Side-chain swaps in an antibody against Arabidopsis POT1C

An arginine on a loop of Protection of telomeres protein 1c (POT1C), from Arabidopsis thaliana, lay where the two chains of an antibody Fv met. The structures and binding effects described here were inferred by computation, and none was measured. Residues are numbered sequentially along each chain.

Target sequence: MAKKRDSPKLIKIKDAIKLINQEVSLIGIVLEQREPKQCRNNDWICTLRIIDDTYPSPGLTVNVYSRTLEQLPQIKNHDDMILFTRIKMQTFDSGKRVNAACSRWVSSFALFEGEDLILHADEDTSAVFVWDGTDAPPASILAK

Starting antibody: VH: QLQLQESGPGLVKPSETLSLTCTVSGDSISSSSYYWGWIRQPPGKGLEWIGVIYHSGSTYYNPSLKSRVTISVDTSKNQFSLKLSSVTAADTAVYYCARETVEDEPAGDYWFDYWGQGTLVTVSS VL: SYVLTQPPSVSVAPGQTARITCGGNNIGYKSVHWYQQPPGQAPVVVVIYDEDRPSGIPERFSGSNSGNTATLTISRVEAGDEAVYYCQVWDSSSDHYVFGGGTKLTVL

That arginine, target R40, formed a salt bridge with heavy-chain E100, hydrogen-bonded to light-chain Y97 and rested against heavy-chain Y110 and light-chain W90. In CDR-L2, light-chain D50 and E51 paired with target K37 and R34, respectively.

The first variant, heavy-chain A107W, was predicted to be deleterious relative to the start. This CDR-H3 alanine had sat against target C39 and shared a backbone hydrogen bond with target R40. With tryptophan, the antibody could not be placed reliably, suggesting too little room for an indole ring.

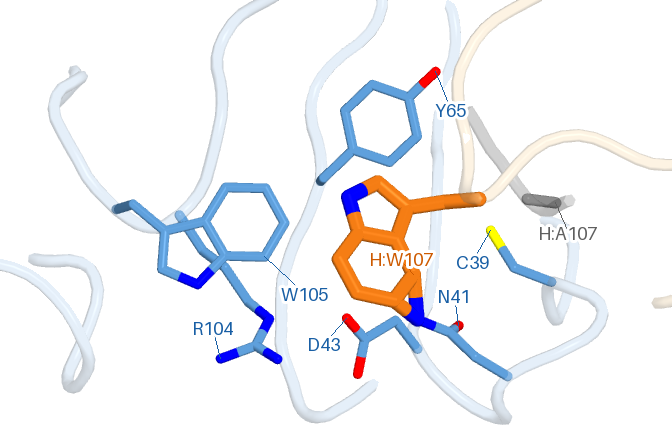
Heavy-chain A107W near target C39, N41 and Y65, with the old binder overlaid on the new pose, the old side chain gray, the new one orange and target residues blue. These views use one predicted model apiece and draw its polar contacts as dashes; a bond that most other predictions lack is treated as absent in the text.

Heavy-chain V102S+D109S was predicted to be neutral. In CDR-H3, V102 had made no lasting contact, and D109 had only grazed target Q38 and R40. Neither serine engaged the target, so there was apparently little to lose or gain.

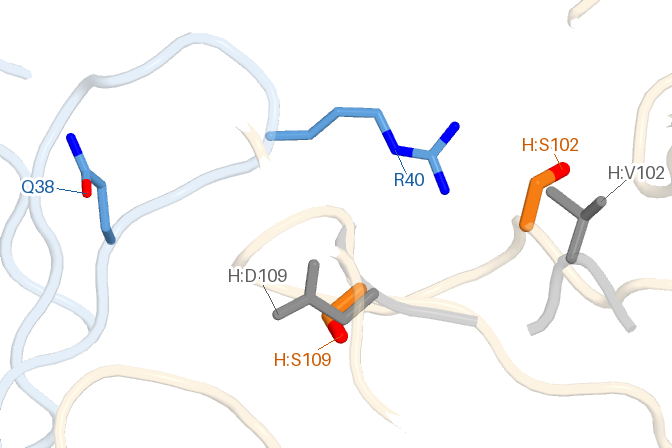
Heavy-chain V102S+D109S, shown with target Q38 and R40.

For heavy-chain G108D, the prediction was also neutral. The glycine had bonded to target R40 through its backbone, and aspartate did the same without adding a salt bridge. The starting antibody remained the best design so far.

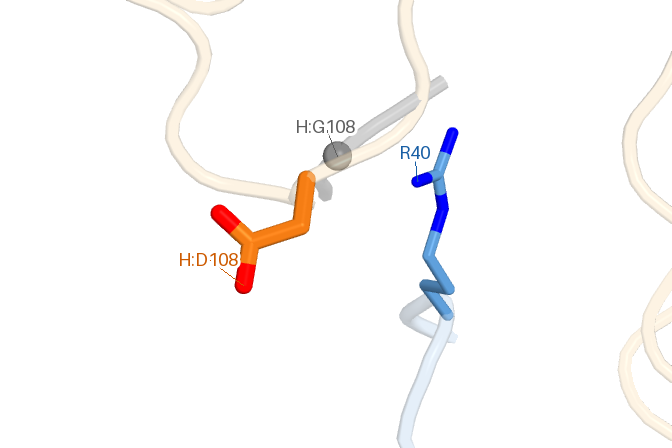
Heavy-chain G108D beside target R40.

Heavy-chain V52E+V102T was predicted to be beneficial, and both swaps were carried forward. V52 in CDR-H2 had made no stable contact, whereas glutamate formed a salt bridge with target R40. Position 102 stayed off the target. The new charge pair plausibly outweighed the loss of backbone hydrogen bonds from heavy-chain A107 and G108 to that arginine, although neither swap was tested alone.

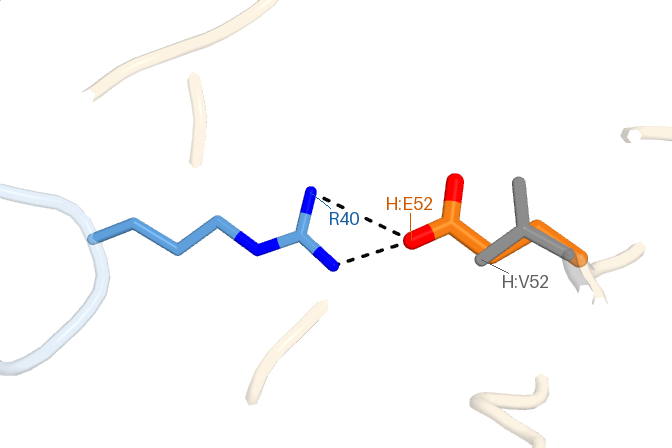
Heavy-chain V52E and target R40, with the old binder overlaid on the new pose.

Compared with this new best design, light-chain Y29E was predicted to be neutral and was not kept. The CDR-L1 tyrosine had lain against target W44 and L69 and made a backbone hydrogen bond with target Q38. The pose shifted, but glutamate retained all of these except L69, suggesting that the ring was dispensable.

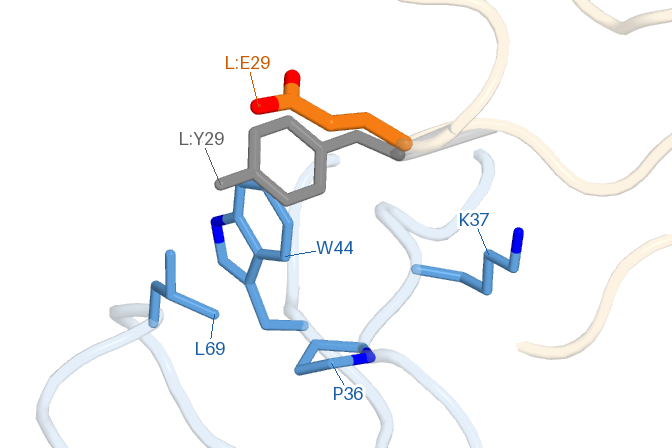
Light-chain Y29E among target P36, K37, W44 and L69.

Heavy-chain T102V + light-chain W90Q was predicted to be strongly deleterious. The CDR-L3 tryptophan had pressed against target R40 and hydrogen-bonded to its backbone, and the variant had no dependable pose. Since the heavy-chain swap merely restored the starting valine, the likelier cause was the loss of a broad aromatic surface beside the arginine.

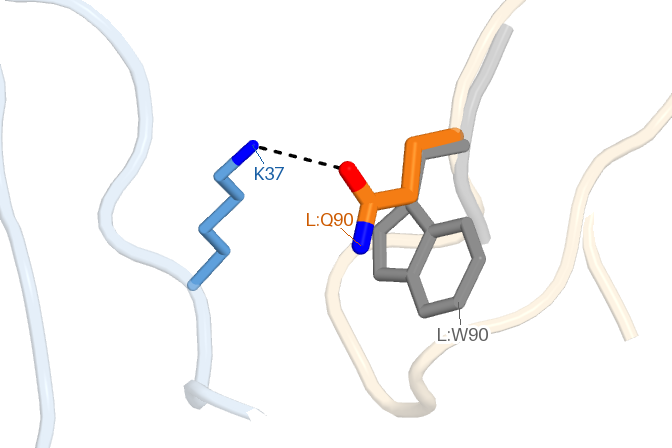
Light-chain W90Q and target K37, with the old binder overlaid on the new pose.

The framework swap light-chain I48L was predicted to be neutral. Neither isomer made steady contact with the target. Elsewhere, heavy-chain E103 reached target F92, D93 and S94, while light-chain W90 lost its hydrogen bond to target R40, with no net advantage.

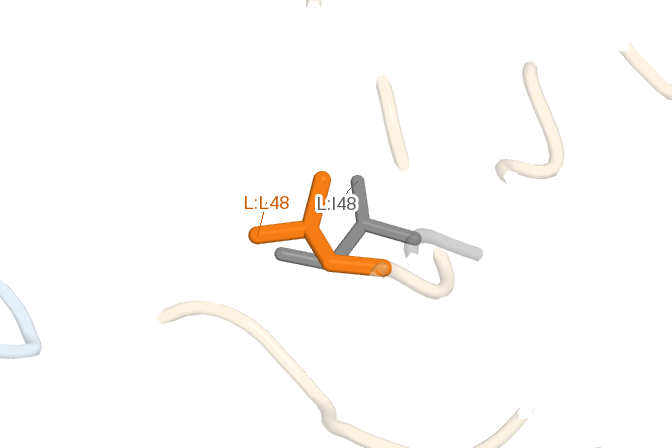
Light-chain I48L, with no target residue near enough to be drawn.

At the same position, light-chain I48F was predicted to be beneficial and became part of the best design so far. Phenylalanine also stayed off the target, but neighbouring light-chain Y49 now leaned on target R34, while two hydrogen bonds to the backbone of target R40 disappeared. The larger side chain may have repositioned CDR-L2, though the contacts did not fully explain the gain.

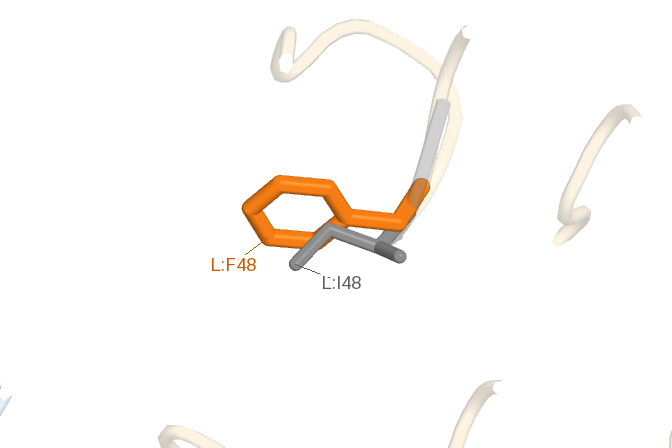
Light-chain I48F, with no target residue within drawing range.

A strongly deleterious effect was predicted for heavy-chain E103V + light-chain D50W. Valine touched target F92 and made a backbone hydrogen bond to target Q90, where glutamate had had no steady partner. Tryptophan lay against target K37 but could not replace the aspartate's salt bridge. The pose shifted, and light-chain K30 and Y49 lost backbone hydrogen bonds to target K37 and R34. Breaking the charge pair probably cost more than the new packing returned.

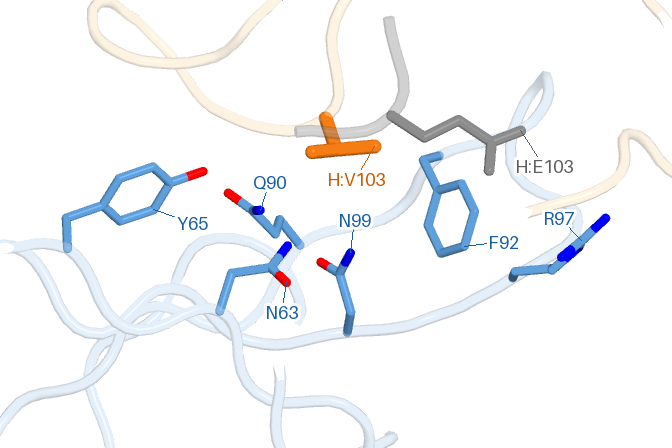
Heavy-chain E103V with target N63, Q90, F92 and N99.

Heavy-chain E103P + light-chain E51W was predicted to be deleterious. Proline, like the glutamate before it, found no stable contact. Tryptophan preserved the packing against target R34 but gave up the salt bridge. This again suggested that CDR-L2 needed its negative charges, although proline might also have constrained CDR-H3 unfavorably.

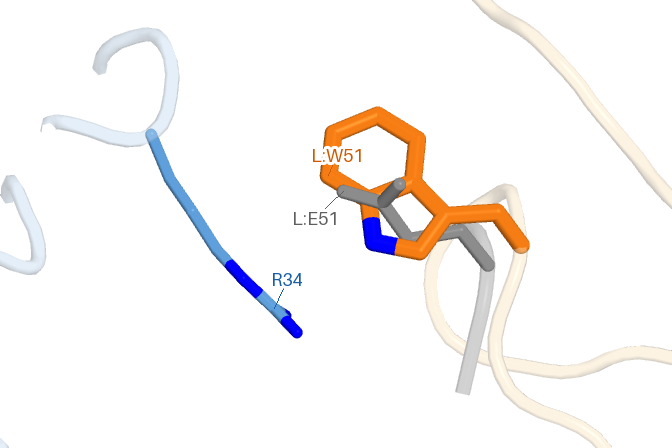
Light-chain E51W beside target R34.

Heavy-chain E103F+P106W was predicted to be strongly beneficial, and the pair was carried forward. Unlike the unengaged glutamate, F103 settled against target I45, N63 and F92, and its backbone bonded to target N99. P106 had made only a backbone hydrogen bond to target Y65, whereas W106 spread across target Y65, A101, S103 and W105. Between them, heavy-chain D104 gained a hydrogen bond to target Y65. The two rings probably helped by burying this partly hydrophobic surface, but their separate contributions were not resolved.

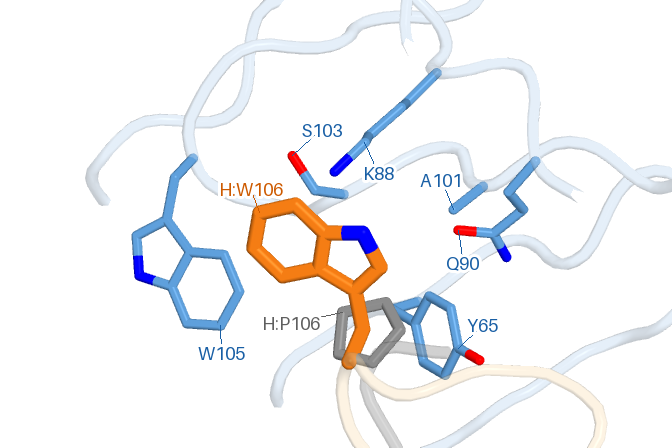
Heavy-chain P106W with target Y65, A101, S103 and W105.

Against that design, the prediction for heavy-chain W106Y was neutral, so tryptophan stayed. Tyrosine still covered target Y65, A101 and S103 but no longer reached target W105. A smaller aromatic side chain appeared to be sufficient.

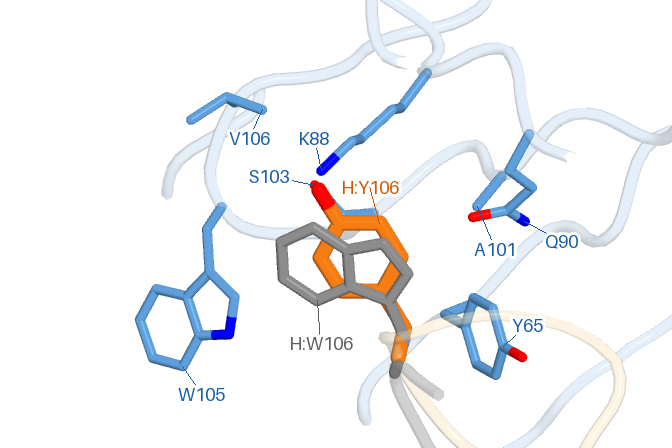
Heavy-chain W106Y with target Y65, A101, S103 and W105.

Heavy-chain T102L + light-chain S55T was predicted to be deleterious. Leucine only brushed target F92, as threonine had. In CDR-L2, the serine had lacked a steady partner, while T55 hydrogen-bonded to target D93 and touched target K96. These added contacts did not explain the poorer outcome.

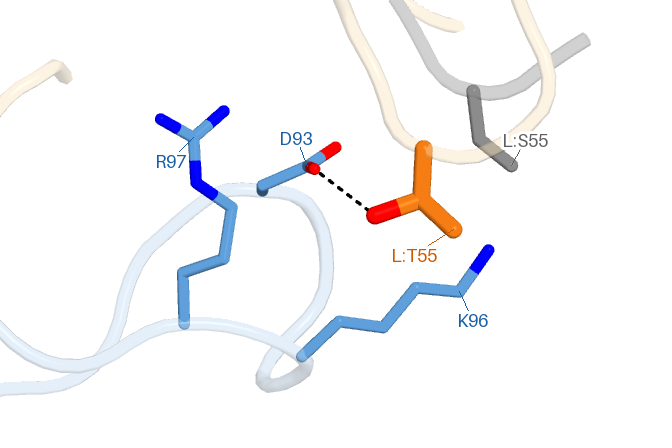
Light-chain S55T near target D93, K96 and R97.

For heavy-chain T102W+A107V, the predicted effect was strongly deleterious. Despite its size, tryptophan still only skimmed target F92. Alanine had fitted closely against target C39 and Y65, but valine scarcely met them, and light-chain S92 lost its hydrogen bond to target N42. Together with heavy-chain A107W, this suggested that position 107 needed a small side chain, though bulk at 102 may have contributed.

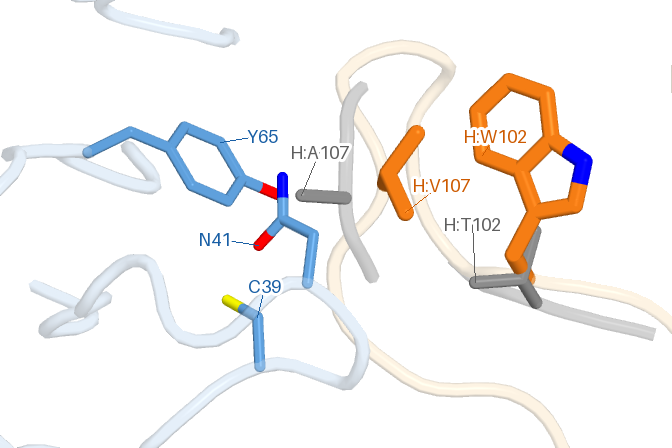
Heavy-chain T102W+A107V with target C39, N41 and Y65.

The best design overall combined heavy-chain V52E+V102T+E103F+P106W with light-chain I48F. Together these swaps were predicted to be strongly beneficial relative to the start, and the interface was modelled with confidence.

Final antibody: VH: QLQLQESGPGLVKPSETLSLTCTVSGDSISSSSYYWGWIRQPPGKGLEWIGEIYHSGSTYYNPSLKSRVTISVDTSKNQFSLKLSSVTAADTAVYYCARETTFDEWAGDYWFDYWGQGTLVTVSS VL: SYVLTQPPSVSVAPGQTARITCGGNNIGYKSVHWYQQPPGQAPVVVVFYDEDRPSGIPERFSGSNSGNTATLTISRVEAGDEAVYYCQVWDSSSDHYVFGGGTKLTVL

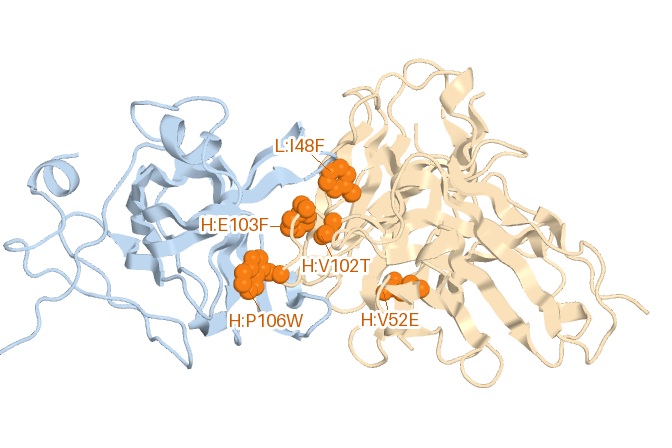
The whole final complex, with the target pale blue, the antibody pale orange and side chains that differ from the start as orange spheres.

The predictions favored a binder that met three parts of POT1C. Around target R40, they favored an acid at heavy-chain 52 and an aromatic surround of heavy-chain Y110 and light-chain W90 and Y97. At target K37 and R34, they favored the carboxylates of light-chain D50, E51 and D52, perhaps supported by phenylalanine at light-chain 48. Across the surface bearing target I45, Y65 and F92, they favored aromatic rings at heavy-chain 103 and 106, with either tryptophan or tyrosine at the latter. The swaps to avoid, judged mostly from paired changes, were enlarging heavy-chain A107, placing large hydrophobic residues at heavy-chain 102, removing the ring of light-chain W90 and trading the CDR-L2 salt bridges for bulk.